Student: The target is the bacterial phenylacetate-CoA oxygenase subunit PaaJ: MATVEEIKVWLEDVIDPEIPVLTVMDMGVVRDVRITSDSIEVDITPTYTGCPAMDEISENIVKRLNSEGFSKVHVKEVLTPPWTTDWLTEKGKKKLEDYGIAPPTDESADKRALFNKQPVVRCPQCKSENTIRVSQFGSTACKALYQCNDCKEPFDYFKCL

The starting design is a 69-residue minibinder: QSERVRRRYLRLFREQKRQSRRFYRYYYGSSDYFDSLFGGYNDDNFYEGLRELLKFNEREHRRVFRRLQ

Here is the predicted structure of the unmutated complex.
């Protein structure tokens, strides 16, 4: 019988299909792992309501644990509490930056809404703050597309919805 | 430098096309319409393809986001 710790290590192999540089563990979408006598239960939380990746993530968690010999794996989507950028691990933030995706800032979405203010986004390549938003939505709804005015590189910014 | 920027844009185009197609199929049940709009964009005309994908995604993500509120 596997331990919860072993299962979490195996889940580090499951990528997020919206942001494949990160695993489901890096993203913090895996909220709980429970073992009963003959089954494994995994709770996952989407980064935003209606995220298309969650079905694929669920399937890939099941496949990954099936490959270790576990046939009874149940994945449940849990909507409360909602996902927050605070659940993104420091390892995940480093992977984003190394890949060329700006990680989320500490400034909350509520504060930005109150002051009608966009975040200052630092270019992950050259570290310049002279960046502009090209599109509110990048390759997925949880990313925005930016360009650095100094080095001219385009990049995604991982944002809080 | 300009070749590096070009490769970054090409990477973004490939990622955007893949993810937008997944998004469209998820919400509309088929990728056929998406494929009819974007199937002709490839590595040779990707700047135009990316520009059109950005417009498309701006509309579609705003539409979905509005419905979720």
């Amino acid at each position: 019988m596997a331990t919860v710790e072993e299962i979490k290590v195996w889940l580090e192999d499951v990528i997020d299909p919206e942001i494949p540089v990160l695993t489901v563990m890096d993203m913090g979408v895996v909220r709980d792992v429970r073992i009963t006598s003959d089954s494994i239960e995994v709770d996952i939380t989407p980064t935003y309501t209606g995220c298309p990746a969650m079905d694929e993530i669920s399937e890939n968690i099941v496949k990954r644990l099936n490959s270790e010999g576990f046939s009874k794996v149940h994945v449940k989507e849990v909507l409360t509490p909602p996902w927050t950028t605070d659940w993104l691990t420091e390892k995940g933030k480093k992977k984003l930056e190394d890949y060329g995706i700006a990680p989320p800032t500490d400034e909350s979405a509520d504060k930005r809404a109150l002051f009608n203010k966009q975040p200052v986004v630092r270019c992950p390549q050259c570290k310049s703050e002279n960046t502009i938003r090209v599109s509110q939505f990048g390759s997925t709804a949880c990313k925005a597309l930016y360009q650095c005015n100094d080095c001219k590189e385009p990049f995604d910014y991982f944002k809080c919805l | 430098q300009s070749e590096r920027v070009r490769r970054r844009y090409l990477r973004l185009f490939r990622e955007q096309k893949r993810q937008s197609r997944r998004f469209y199929r998820y919400y509309y049940g088929s990728s056929d319409y998406f494929d009819s709009l974007f199937g002709g964009y490839n590595d040779d005309n990707f700047y135009e393809g990316l520009r059109e994908l950005l417009k498309f995604n701006e509309r579609e993500h705003r539409r979905v986001f509005r419905r979720l509120q």

Where do they meet?

Tutor: The binder's helices 1 and 3 lie across target strands carrying L145, Q147, P154 and the acidic E153 and D156. They also reach target Y99 and the loops around E18, G50 and S139. Nothing here is measured: structures and outcomes alike are computed predictions.

Student: Then give me a verdict on the binder mutation E58D: tighter, looser, or the same binding?

Tutor: About the same, by prediction. E58, in helix 3, hydrogen-bonds to target S135, while the shorter aspartate only grazes target Q136 and F137. That bond seems dispensable. The starting design remains the running best.

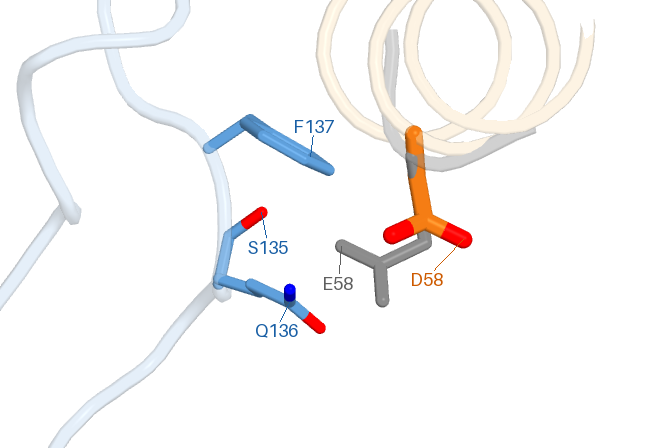
E58D beside target S135, Q136 and F137, with the old side chain gray, the new one orange and target residues blue. Only one of the repeated predictions is pictured each time, with dashes for its possible hydrogen bonds; the description keeps to bonds found in a majority of the models.

Student: Tell me if L12K compromises binding.

Tutor: Yes, predicted binding suffers. L12, in helix 1, rests on target L145 and P154. Lysine keeps the first contact and forms a salt bridge with target D156, but leaves the proline. A charge pair apparently cannot replace the nonpolar fit.

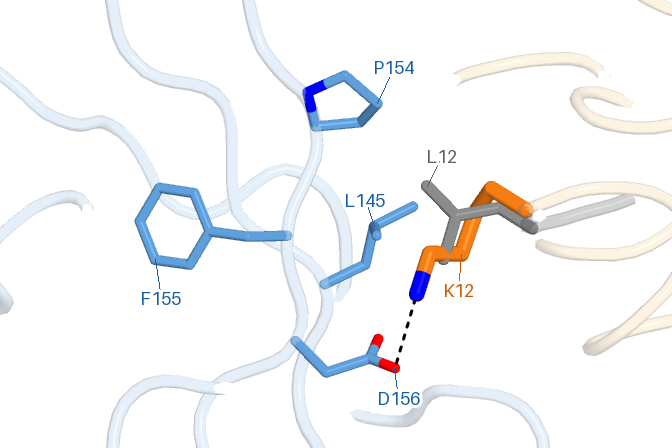
L12K with target L145, P154 and D156.

Student: With N57L, is binding tightened or loosened?

Tutor: Loosened, in the model. N57, in helix 3, hardly reaches target G138, whereas leucine settles against target S139. The added contact doesn't explain the setback.

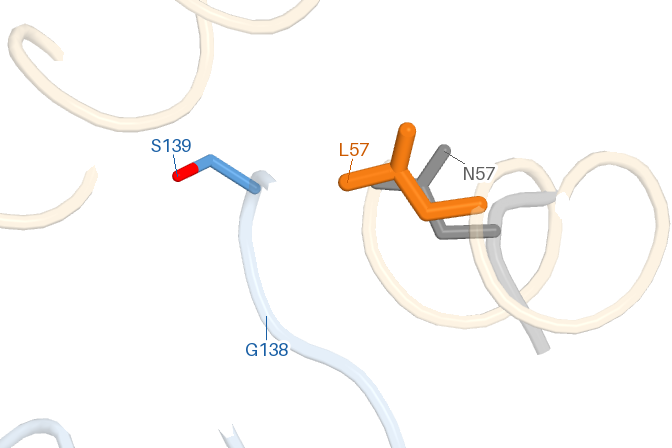
N57L near target G138 and S139.

Student: Is the R11L+Y27M variant a stronger binder?

Tutor: No, it's predicted to be weaker. In helix 1, R11 lies against target Y99 and hydrogen-bonds to its backbone, while Y27 bonds to the backbone of target G50. Neither replacement side chain can donate such a bond or keeps a steady contact. Either mutation could be responsible.

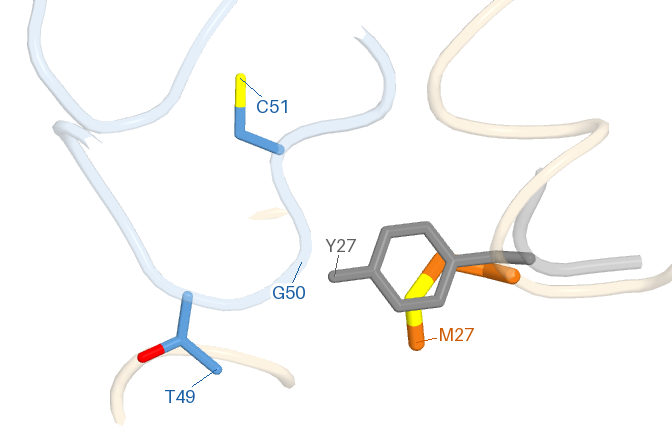
Y27M with target T49, G50 and C51.

Student: Does V5R still hold onto the target as well as before?

Tutor: No, it's expected to hold less well. V5, in helix 1, touches target K152 and E153, but arginine touches only the lysine. A long, positive side chain may be a poor neighbour for it.

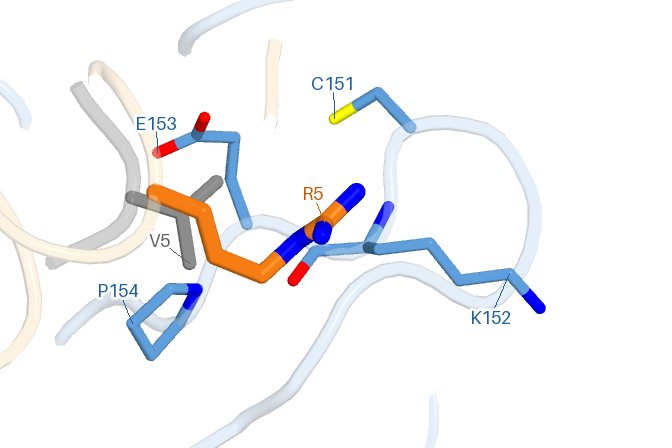
V5R beside target K152, E153 and P154.

Student: What's the verdict on N57W: tighter, looser, or the same?

Tutor: Looser, as modelled. Asparagine's faint touch on target G138 gives way to no lasting contact, and binder R62 loses its hydrogen bond to target Q136. Since leucine also fares worse, this position may prefer a polar residue.

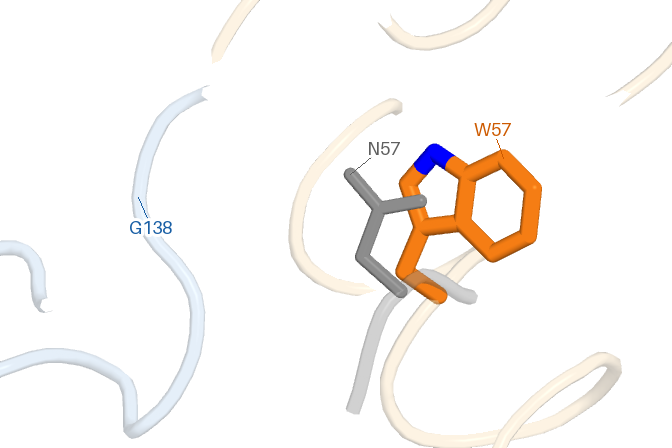
N57W near target G138.

Student: Does V5W+Q19I compromise binding?

Tutor: Yes, according to the prediction. Tryptophan trades target E153 for C151, and binder R4 loses its salt bridge to target E153. Further along helix 1, isoleucine keeps target S139 but gives up Q19's hydrogen bond to the target's P17 backbone and its contacts with E18 and T140. The trial doesn't separate these costs.

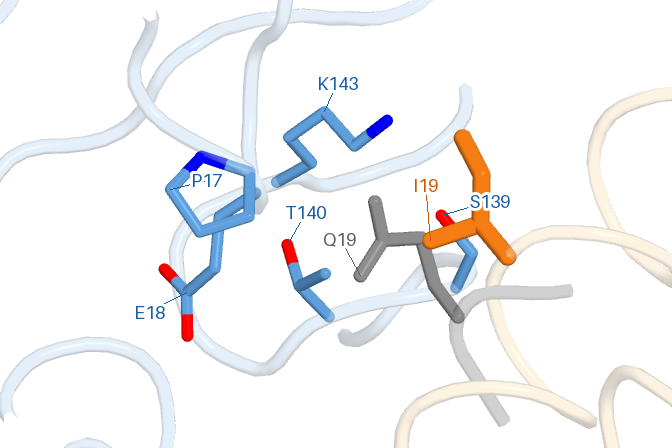
Q19I with target P17, E18, S139 and T140.

Student: Does Y9I tighten or loosen binding?

Tutor: It loosens predicted binding greatly. Y9, in helix 1, hydrogen-bonds to target Q147 and lies against target P154. With isoleucine, the binder can't be placed reliably, so there are no new contacts to read. Tyrosine's ring and hydroxyl probably make it an anchor.

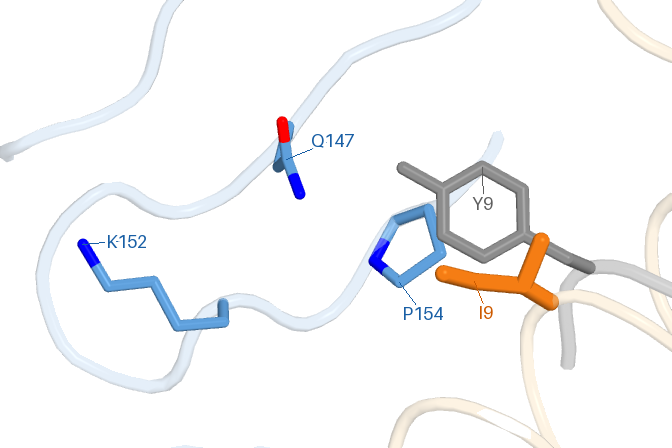
Y9I with target Q147, K152 and P154.

Student: Is R11W a stronger binder?

Tutor: No, it's computed to be weaker. Tryptophan still leans on target Y99 but lacks arginine's hydrogen bond to that backbone, suggesting that packing alone isn't enough here.

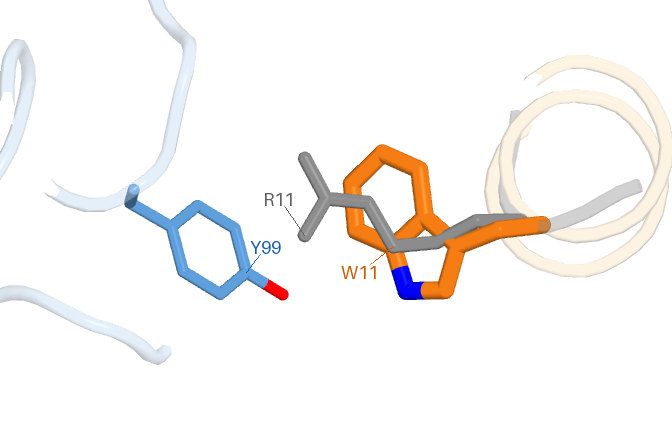
R11W beside target Y99.

Student: Does Y9Q+Y27D hold on as well as the running best?

Tutor: No, its predicted grip is far poorer. The tyrosines that bond to target Q147 and G50 are both gone, and no dependable binding arrangement emerges. Losing Y9 might suffice, judging by Y9I, so the share of Y27D is unknown.

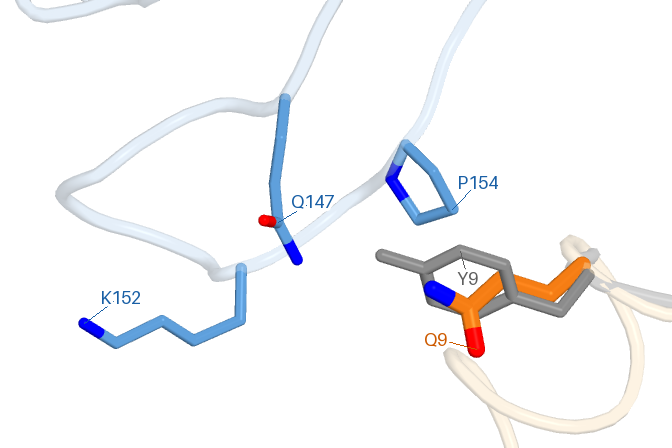
Y9Q with target Q147, K152 and P154.

Student: Your verdict on V5I: tighter, looser, or the same?

Tutor: Tighter, by prediction. Where valine meets target K152 and E153, isoleucine reaches target P154. One extra carbon seems to improve the nonpolar fit without adding charge or much bulk. V5I becomes the running best.

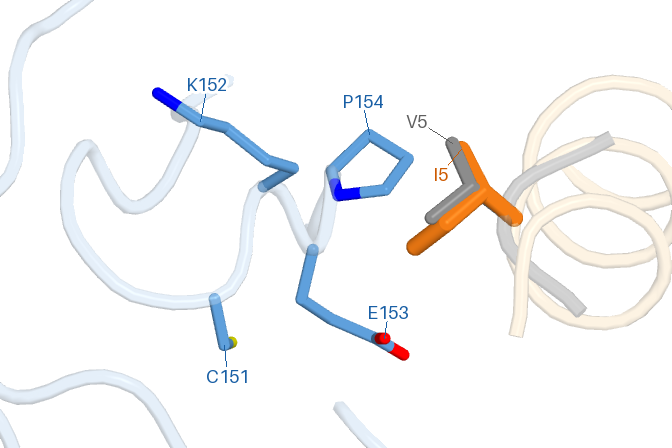
V5I beside target K152, E153 and P154.

Student: Tell me if adding Q19N compromises binding.

Tutor: It doesn't; it's predicted to strengthen it. The backbone hydrogen bond moves from target P17 to E18, another forms with target S139, and the packing remains. The shorter amide appears to fit better between these loops. The running best is now V5I+Q19N.

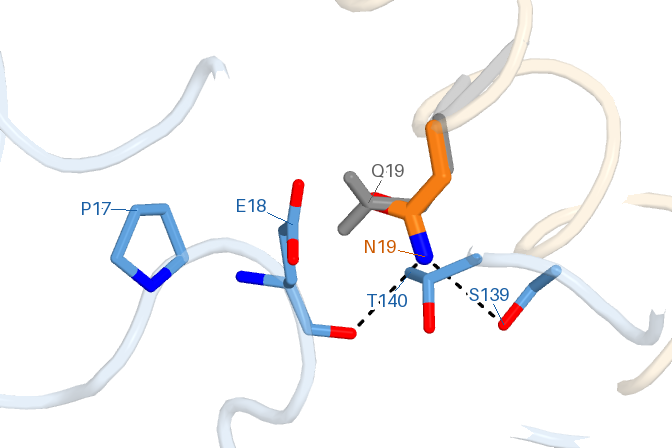
Q19N with target P17, E18, S139 and T140.

Student: With N19Y, is binding tightened or loosened?

Tutor: Loosened, by the look of the model. Tyrosine keeps the packing partners and hydrogen-bonds to target E18 and Y48, but drops asparagine's bonds to target S139 and the E18 backbone. Binder R22 also leaves target P52. The ring may be too large here.

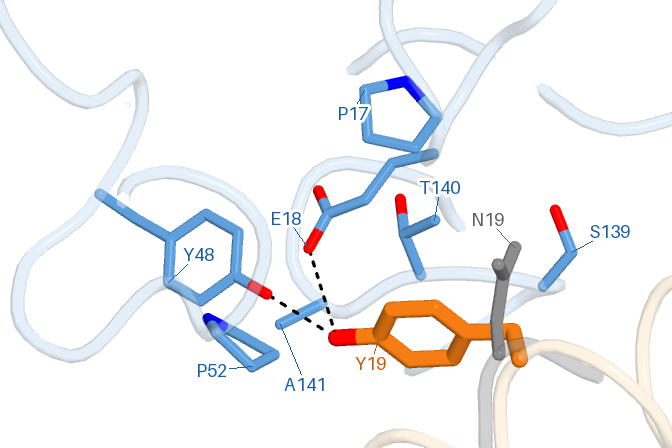
N19Y among target E18, Y48, S139 and T140.

Student: Is N19S+Y27S a stronger binder?

Tutor: No, it's expected to be much weaker. S19 only brushes target S139, losing asparagine's hydrogen bonds, and S27 loses tyrosine's hold on target G50. Both serines are probably too short, though their effects can't be told apart.

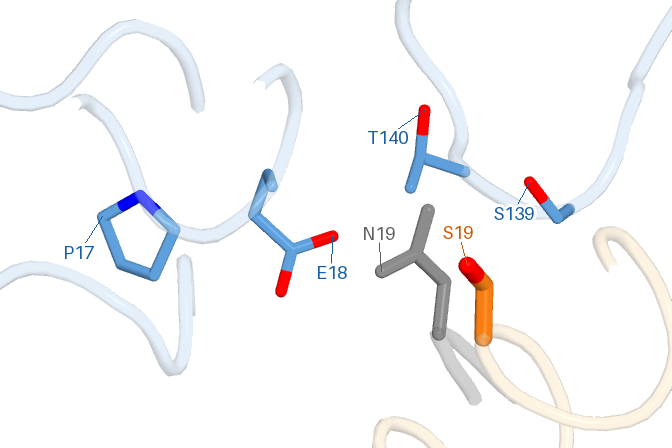
N19S with target E18, S139 and T140.

Student: Does F65M still hold onto the target as well as before?

Tutor: Yes, about as well in the prediction. F65, in helix 3, rests on target Y48 and A141, while methionine merely skims target T49. Binder E58 gains contact with target F137, which might compensate. The running best keeps F65.

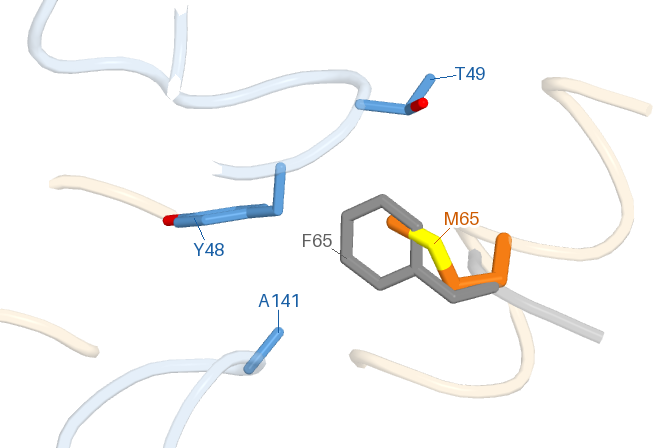
F65M near target Y48, T49 and A141.

Student: And the verdict on L54A: tighter, looser, or the same?

Tutor: Looser, as computed. L54, in helix 3, presses against target L145, and alanine makes no steady contact. This nonpolar spot seems to need leucine's reach.

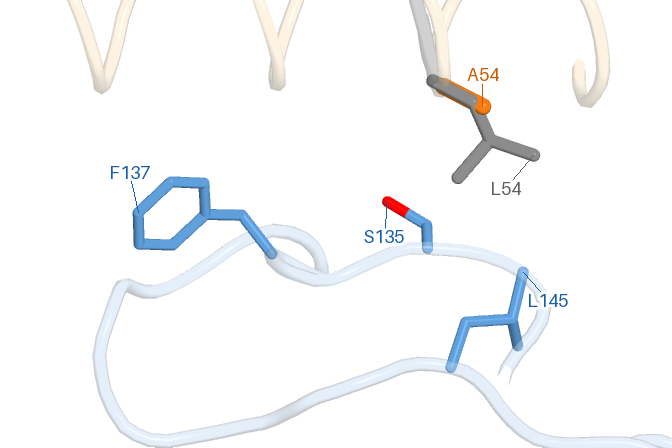
L54A with target S135, F137 and L145.

Student: Tell me if E15N+H61F compromises binding.

Tutor: It doesn't; modelled binding is stronger, and both mutations join the running best. In helix 1, N15 keeps the hydrogen bond to target Y99 while removing a negative charge near target D156. In helix 3, F61 meets target F137, T140 and A141, as histidine does, but with a more hydrophobic ring. Less repulsion, better packing or both could account for the gain.

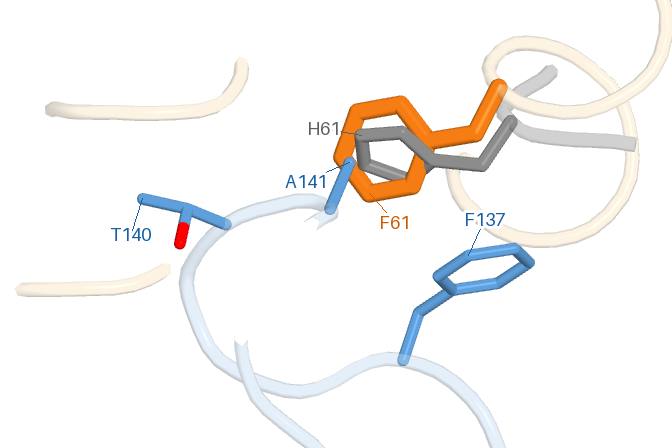
H61F beside target F137, T140 and A141.

Student: Which design is best overall?

Tutor: V5I+E15N+Q19N+H61F, which is predicted to bind far better than the start and has a confidently modelled interface: QSERIRRRYLRLFRNQKRNSRRFYRYYYGSSDYFDSLFGGYNDDNFYEGLRELLKFNEREFRRVFRRLQ

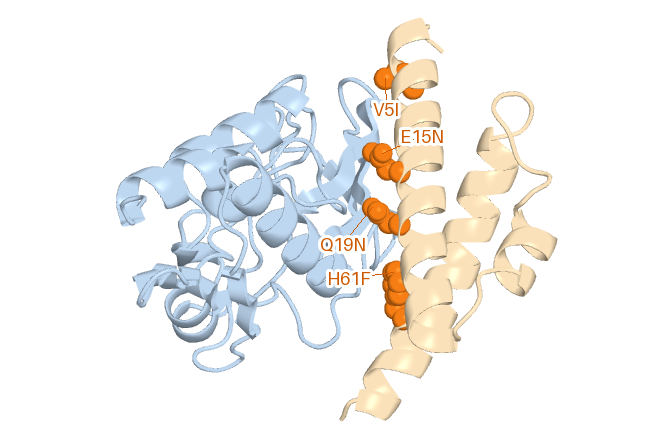
The final complex, with the target pale blue, the binder pale orange and side chains that differ from the start as orange spheres.

Student: So what does this target want from a binder?

Tutor: The predictions favor nonpolar cover for target L145 and P154, supplied by binder I5, L12, L54 and especially Y9, which also bonds to target Q147. They favor hydrogen bonds to the target's backbone, from arginine at binder position 11, a compact amide at 19 and probably tyrosine at 27. A neutral amide at 15 and a hydrophobic ring at 61 are favored as a pair, while 58 and 65 tolerate the conservative mutations tried.

They argue against replacing binder Y9, putting positive charge at 5 or 12, trimming 54 to alanine, or placing large hydrophobic or aromatic side chains at 11, 19 or 57.